# Fitting a minibinder to a CARD domain-containing protein

This site poses a mixed chemical problem: its helices present charged side chains beside small hydrophobic patches, while an adjoining loop is rich in leucine and proline. A binder has to accommodate both surfaces without burying unpaired charges. The target is a CARD domain-containing protein from Percomorphaceae, and the binder is a 76-residue minibinder.

Target sequence: MADKELARVRSKFVDKISKEVISQLLDDILEDGIVNDGEKDSILELNKSKADKARCLIDTVKRKGDAASRKMITHLQRRDATLLSELGLSCGPPAQPAEPKLEQNGPPHLSLPLRPFGGRNRMTQVFTK

Starting binder: SKMTPKEILEEVRKFYSEFLKKYGFKFVKLENNYLEYSSDKYILDILYNKRKNQLIIVIFSKDGTLVYLYEYELDQ

Predicted starting complex, target first:
């Protein structure tokens, strides 16, 4: 459960996240509808230090449940993949390109067909390593 | 005329559901910017980023760890 993972990494998240990434995540989760403008403003205005902003952000998203927590982890991967890896919240690329290991422990091999959207494609297999 | 985020994800669902079913994924829900499938070991989320006109396809293991993320730009 992603919300339990956020609880596990809370201390390291608060310690290592940058002010810029906090701002970016707040914009991302506002766009998702996870928080509204009032909640975003409260996180930014009622919490003076960067650390208090980070605590309020991660606690708010965790309280909103597993799906909200996955969306924040998704955005953090896009905004600061190094931090997400340091938190142990991403598996990253496999250390070795072992086909049997991927079949046992990784997601299934999958290429998404893109025909319904037409036009130019930047194809990358979703489930290949 | 432009499609809404939900309409885009409805088309994604129509096209990919049978394909994902072959890999053990069952439909869970579709919301305005958010389409989700689940299998025994994985959760597959598809988000639509309106600002960049892109799909964000992400897979989590059931323990809450992000396994893969792919960004696919849609044509105009």
């Amino acid at each position: 459960m992603a919300d339990k993972e956020l609880a596990r990494v809370r201390s390291k998240f608060v310690d290592k996240i940058s002010k810029e990434v906090i701002s970016q995540l707040l914009d991302d989760i506002l766009e998702d509808g996870i928080v509204n403008d009032g909640e975003k403003d409260s996180i930014l205005e009622l919490n003076k230090s960067k650390a208090d902003k980070a605590r309020c952000l991660i606690d708010t998203v965790k309280r909103k449940g597993d799906a909200a927590s996955r969306k924040m982890i998704t955005h953090l991967q896009r905004r600061d993949a190094t931090l997400l890896s340091e938190l142990g919240l991403s598996c990253g690329p496999p250390a070795q390109p072992a086909e049997p290991k991927l079949e046992q422990n990784g997601p299934p091999h999958l290429s998404l067909p893109l025909r319904p959207f037409g036009g130019r494609n930047r194809m990358t297999q979703v489930f290949t390593k | 005329s432009k499609m809404t985020p939900k309409e885009i994800l409805e088309e994604v669902r129509k096209f990919y559901s049978e394909f994902l079913k072959k890999y053990g994924f069952k439909f869970v829900k579709l919301e305005n910017n958010y389409l989700e499938y689940s299998s025994d070991k994985y959760i597959l989320d598809i988000l639509y980023n309106k600002r960049k006109n892109q799909l964000i396809i992400v897979i989590f293991s059931k323990d809450g760890t992000l396994v893969y993320l792919y960004e696919y730009e849609l044509d105009q």

In the starting model, the binder's strands lie against the target's helices, and its first helix meets the target's loop around Leu110 to Phe117. All structures and outcomes here come from computation, with no affinity measured. Each candidate is made from, and compared with, the parent, meaning the best design so far. Residues belong to the binder unless marked as the target's.

## 1. Tyr16Val

For the Tyr16Val variant, predicted binding is essentially unchanged. In helix 1, Tyr16 rests against target Leu112 and Pro113 and hydrogen-bonds to the latter's backbone. Valine keeps only the leucine contact, but Leu20 and Ile46 also reach target Leu112, which may compensate. The starting design remains the parent.

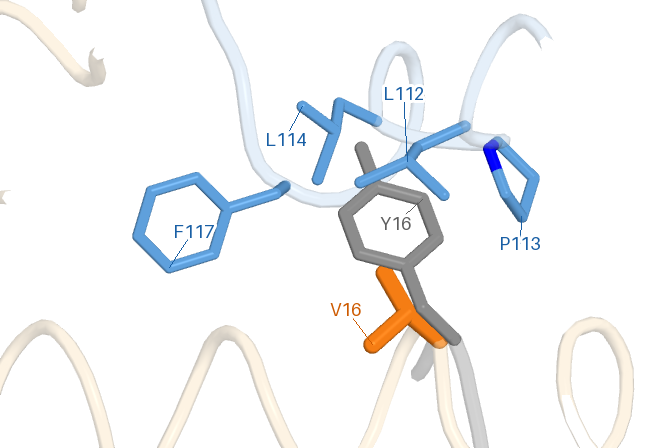
Tyr16Val beside target Leu112, Pro113, Leu114 and Phe117, with the old side chain gray, the new one orange and target residues blue. Here and below, any dashes link polar atoms that lie close in one sampled model; only those that persist from model to model count as bonds in the text.

## 2. Leu66His and Tyr72Asn

According to the prediction, the candidate with Leu66His and Tyr72Asn binds far worse than the parent. In strand 5, Leu66 sits among target Ile73, Gln77 and Leu84, with backbone hydrogen bonds to target Leu89 and Cys91. Tyr72 touches target Leu114 and hydrogen-bonds to target Asn121. The candidate cannot be placed reliably, so its contacts are unknown. Polar histidine may suit the largely hydrophobic patch poorly, but neither substitution is isolated.

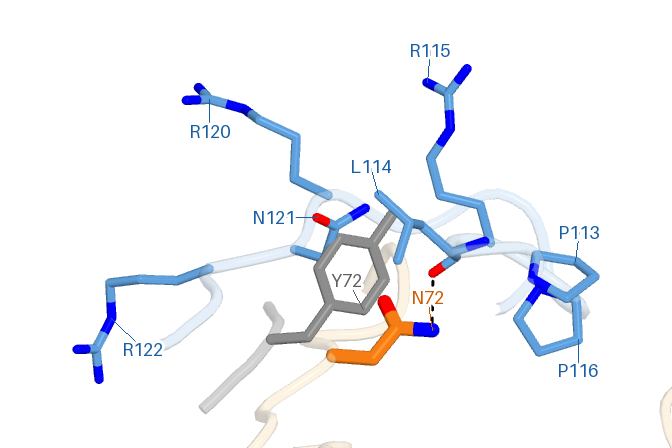
Tyr72Asn with target Leu114, Arg115, Asn121 and their neighbors.

## 3. Ile8Pro

Judged against the parent, the Ile8Pro variant's modelled hold is neither firmer nor looser. Ile8, in helix 1, lies against target Phe117, which proline only grazes. Tyr16 picks up contact with that ring, perhaps offsetting the loss. The proline is not kept.

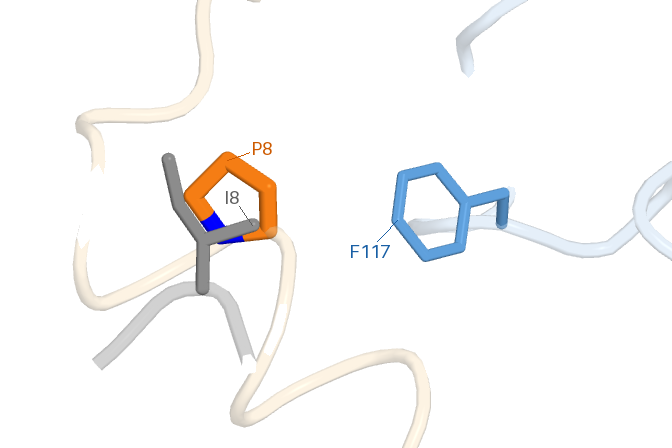
Ile8Pro beside target Phe117.

## 4. Phe60Tyr and Tyr70Phe

Predicted binding after Phe60Tyr and Tyr70Phe is far worse than the parent's. In strand 4, Tyr60 retains phenylalanine's packing against target Arg70 and Ile73 and adds hydrogen bonds to target Arg70 and Thr74. In strand 5, the ring at position 70 trades target Thr124 for target Val126. Burying the new hydroxyl may cost more than its bonds repay, although either substitution could be responsible.

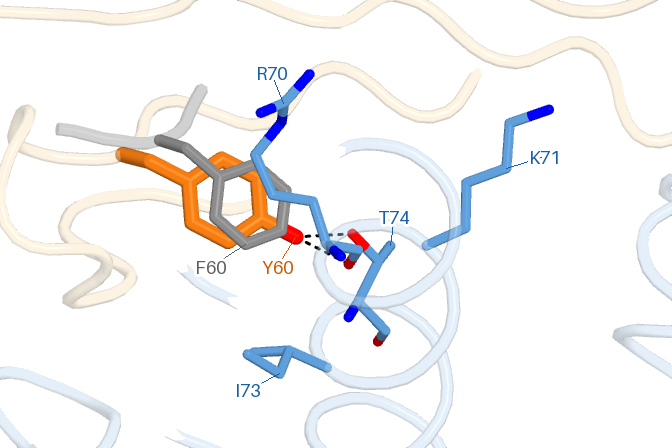
Phe60Tyr with target Arg70, Lys71, Ile73 and Thr74.

## 5. Phe19Leu and Tyr34Gln

Applied together, Phe19Leu and Tyr34Gln are predicted to be detrimental to binding. Phe19, in helix 1, spans target Leu110 through Pro113, whereas leucine reaches only target Leu112. Tyr34, in strand 2, hydrogen-bonds to target Arg70 and leans on target Lys71; glutamine offers just a hydrogen bond to the lysine. Losing a partner for the arginine may matter, but the two effects cannot be separated.

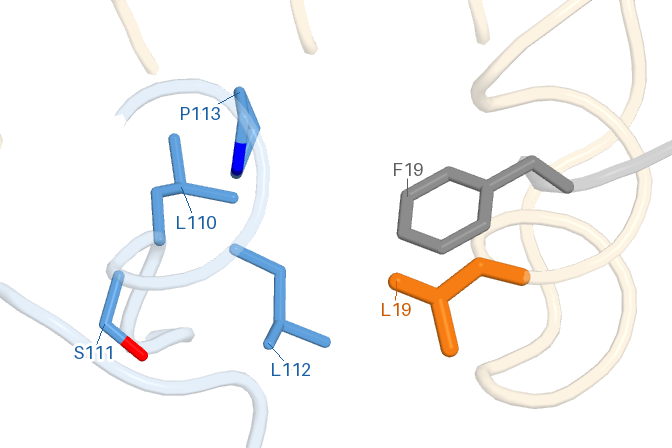
Phe19Leu with target Leu110, Ser111, Leu112 and Pro113.

## 6. Tyr23His and Glu73Pro

With Tyr23His and Glu73Pro, the computed interface holds about as well as before. In helix 1, histidine preserves tyrosine's hydrogen bond to the backbone of target His109 but loses its packing there and against target Leu110. In strand 5, proline gives up glutamate's salt bridge to target Arg122. These loop contacts appear dispensable, and the parent stays.

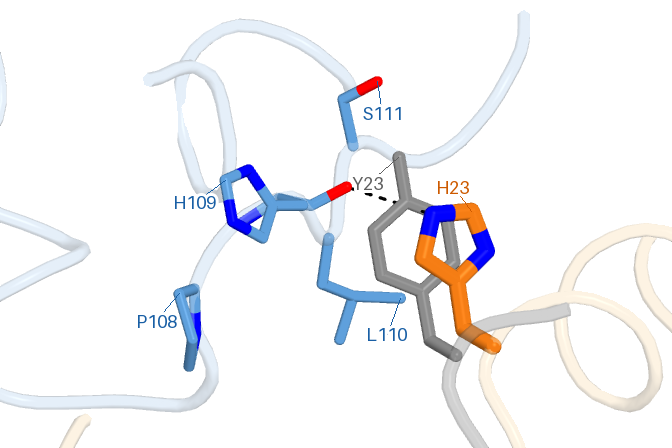
Tyr23His with target Pro108, His109, Leu110 and Ser111.

## 7. Val58Ala and Glu73Pro

The prediction has the candidate with Val58Ala and Glu73Pro binding better than the parent. Val58, in strand 4, presses on target Thr74, which alanine only brushes, and Pro73 again forfeits the salt bridge to target Arg122. The binder shifts, letting the Lys50 backbone hydrogen-bond to target Glu31 and Glu71 pack against target Arg78.

A smaller side chain may let the sheet settle more favorably. The previous candidate carries Glu73Pro without benefit, which points toward Val58Ala without isolating it. Both substitutions pass into the new parent.

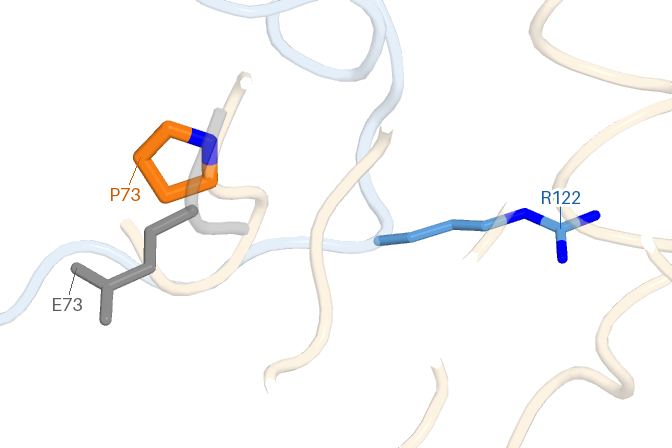
Glu73Pro beside target Arg122.

## 8. Leu69Phe

Compared with the new parent, the Leu69Phe variant has much the same predicted grip. Leu69, in strand 5, contacts target Thr74 and Gln77, and the larger ring also reaches target Arg78. Elsewhere, hydrogen bonds to target Glu31 disappear as other contacts form, so gains and losses may cancel. Leucine is retained.

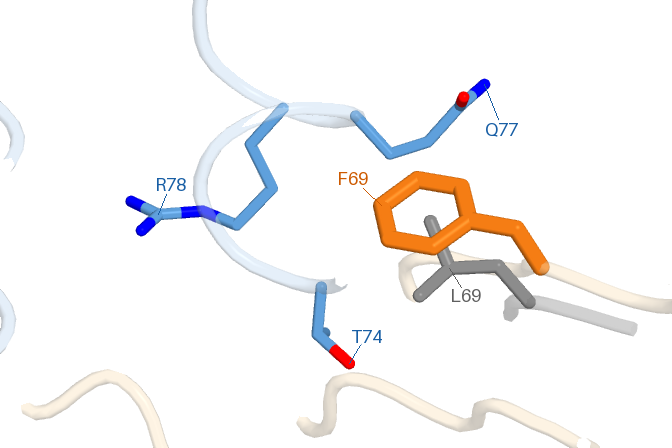
Leu69Phe with target Thr74, Gln77 and Arg78.

## 9. Phe60Glu

After Phe60Glu, computed binding is far worse than the parent's. Phe60 covers target Arg70 and Ile73, and with glutamate no dependable bound arrangement emerges. An acid near arginine might look attractive, but it cannot replace a broad nonpolar ring. Together with the Phe60Tyr candidate, this suggests that the position tolerates polarity poorly.

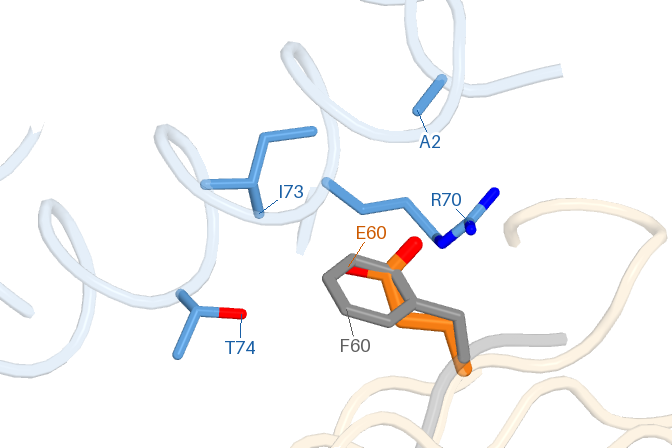
Phe60Glu laid onto the parent's pose, with target Ala2, Arg70, Ile73 and Thr74.

## 10. Glu11Gln and Tyr72Asp

In this binder, Glu11Gln and Tyr72Asp together are predicted to be neutral. Glu11, in helix 1, has no lasting partner, while glutamine meets target Phe117. Asp72 exchanges tyrosine's packing against target Leu114 for a salt bridge to target Arg115 as the binder shifts. Neither is kept. Tolerance of losing Tyr72 makes Leu66His the likelier cause of the drop in candidate 2.

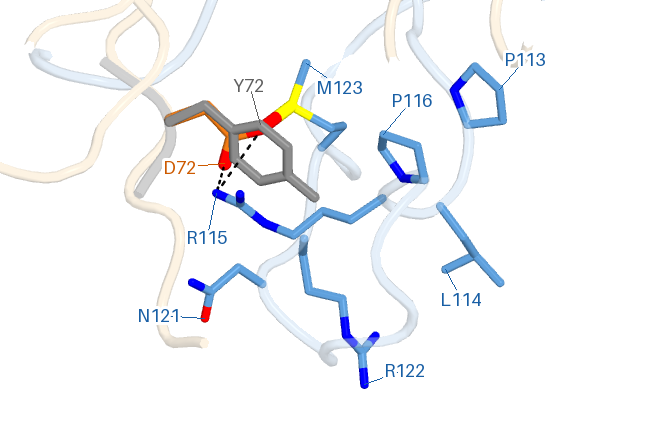
Tyr72Asp with target Leu114, Arg115, Asn121 and nearby residues.

## 11. Lys14Gln

For the Lys14Gln variant, the modelled interface binds no differently. Neither side chain makes a persistent target contact from this helix 1 position, so the charge probably matters little. The binder moves and Leu47 gains contact with target Thr74, but the parent stands.

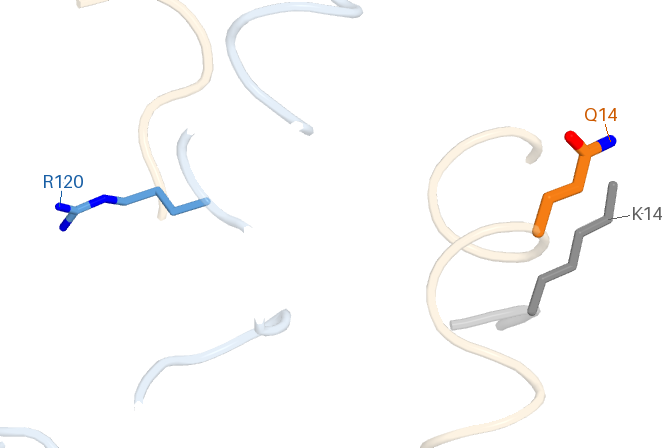
Lys14Gln with target Arg120.

## 12. Tyr16Leu

According to the prediction, the Tyr16Leu variant binds about as well as the parent. Tyrosine's contact with target Leu112 and hydrogen bond to the backbone of target Pro113 give way, in a shifted pose, to packing against target Leu114. As with valine, a smaller hydrophobic side chain seems sufficient. Tyrosine stays.

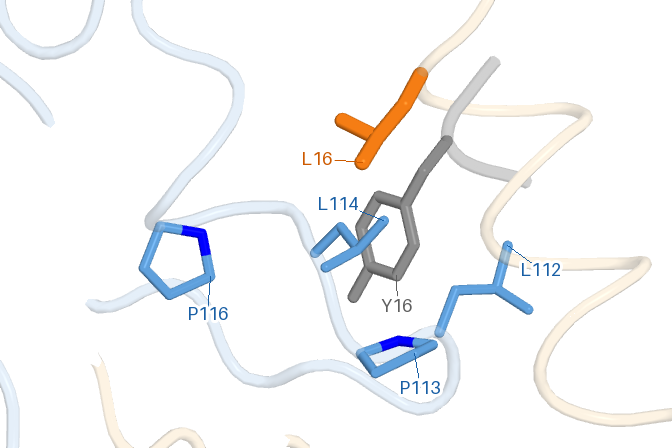
Tyr16Leu with target Leu112, Pro113, Leu114 and Pro116.

## 13. Asn49Ser

Judged against the parent, the Asn49Ser variant's predicted hold is firmer. Asn49, in strand 3, only skims target Glu31 and Arg78, whereas serine hydrogen-bonds to that glutamate. The binder repositions, bringing Arg51 against target Asp27 and Glu31, and Tyr72 against target Asn121. The shorter side chain probably places its hydrogen-bond donor better for the carboxylate. This candidate becomes the parent.

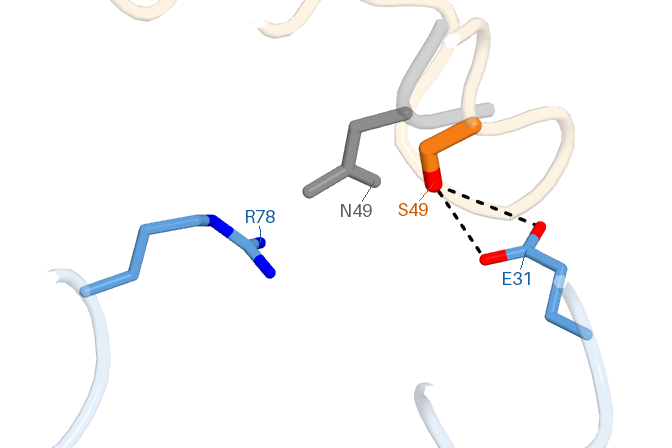
Asn49Ser with target Glu31 and Arg78.

## 14. Phe15Asp

Expected binding after Phe15Asp is on par with the parent's. Phe15, in helix 1, lies against target Arg115, and aspartate finds no stable partner despite its complementary charge. The ring's contact apparently contributes little. The substitution is not carried forward.

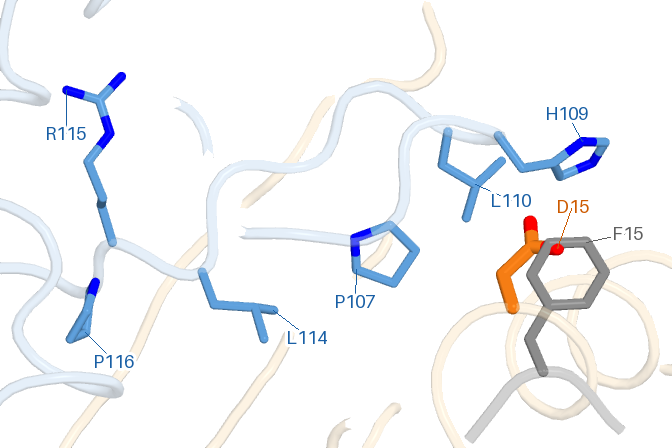
Phe15Asp with target Leu114, Arg115, Pro116 and other loop residues.

## 15. Phe19Leu and Leu47Ala

Combined, Phe19Leu and Leu47Ala are predicted to be highly detrimental to binding. Position 19 loses target Leu110 and Pro113, and position 47, in strand 3, loses target Lys71. The binder shifts, and the hydrogen bonds from Asn33 and Ser49 to target Glu31 break. Leu47 may brace the sheet against the lysine's hydrocarbon stem, though this pair does not establish that.

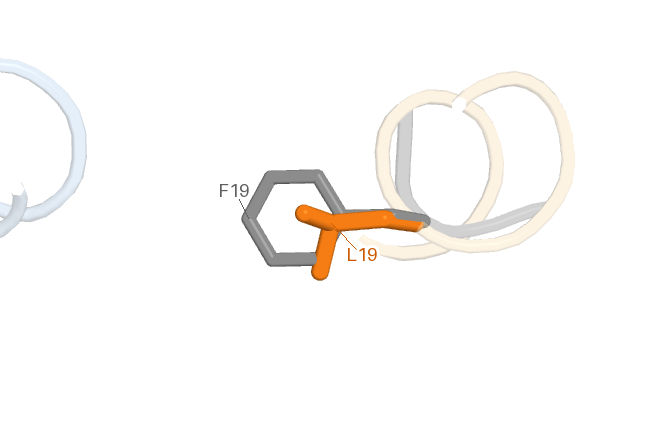
Phe19Leu with the parent laid onto the new pose, and no target residue near enough to draw.

## 16. Gln54Glu

For the Gln54Glu variant, the computed interface is about as strong as the parent's. Gln54, in strand 4, scarcely reaches target Arg78, while glutamate forms a salt bridge with it. Leu69 loses contact with the same arginine, which, along with the cost of stripping water from the charges, may cancel the gain. Glutamine stays.

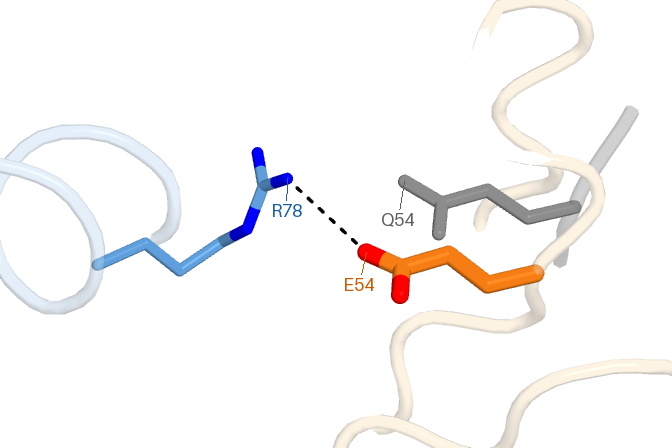
Gln54Glu beside target Arg78.

## 17. Glu36Arg

The Glu36Arg variant is predicted to bind far worse than the parent. Glu36, in strand 2, forms a salt bridge with target Arg70, and the candidate yields no trustworthy placement. Reversing the charge probably replaces attraction with repulsion at an arginine that several binder residues surround.

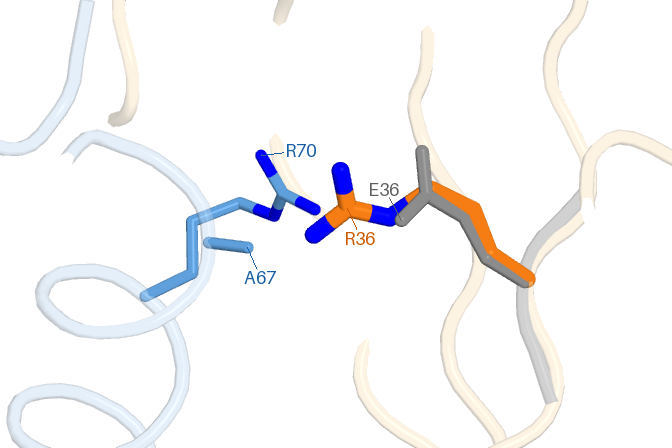
Glu36Arg laid onto the parent's pose, with target Ala67 and Arg70.

## 18. Phe19Glu and Tyr70Glu

With Phe19Glu and Tyr70Glu, the modelled hold is neither firmer nor looser than the parent's. Phe19 touches target Leu110 and Pro113, and Tyr70 touches target Met123, while neither glutamate keeps a steady contact. The pair is not adopted. Both rings appear dispensable here, which shifts suspicion in the earlier pairs toward Phe60Tyr, Tyr34Gln and Leu47Ala.

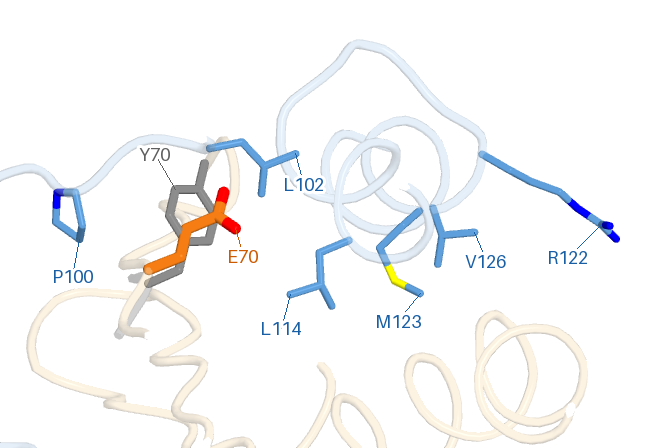
Tyr70Glu with target Arg122, Met123, Val126 and nearby residues.

## What the target wants

The best design overall is candidate 13, which carries Asn49Ser, Val58Ala and Glu73Pro. It is predicted to bind better than the start, with a confidently modelled interface.

Final binder: SKMTPKEILEEVRKFYSEFLKKYGFKFVKLENNYLEYSSDKYILDILYSKRKNQLIIAIFSKDGTLVYLYEYPLDQ

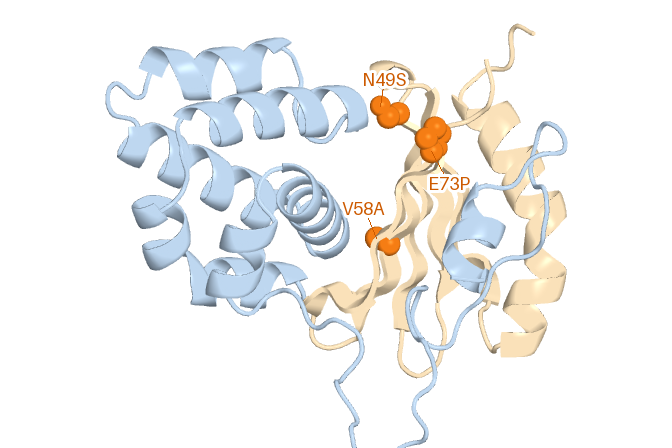
The whole final complex, with the target pale blue, the binder pale orange and side chains that differ from the start as orange spheres.

The predictions favor a binder whose sheet fits closely against the target's helices. Around target Arg70, they favor an acid at position 36 and a nonpolar ring at 60, supported in the model by Asp45 and Tyr34. Leucines at 47 and 66 also look valuable, although the evidence for them, as for Tyr34, comes from paired substitutions. A small hydrogen-bond donor at 49 suits target Glu31, and alanine at 58, facing target Thr74, is favored in combination with Pro73.

Positions facing the target's long loop, including 8, 15 and 16, appear permissive, and new salt bridges from 54 or 72 bring no predicted gain. The predictions argue against a positive charge at 36 or an acid at 60 and, less certainly, against a hydroxyl on the ring at 60, a polar residue at 66, or smaller side chains at 34 and 47.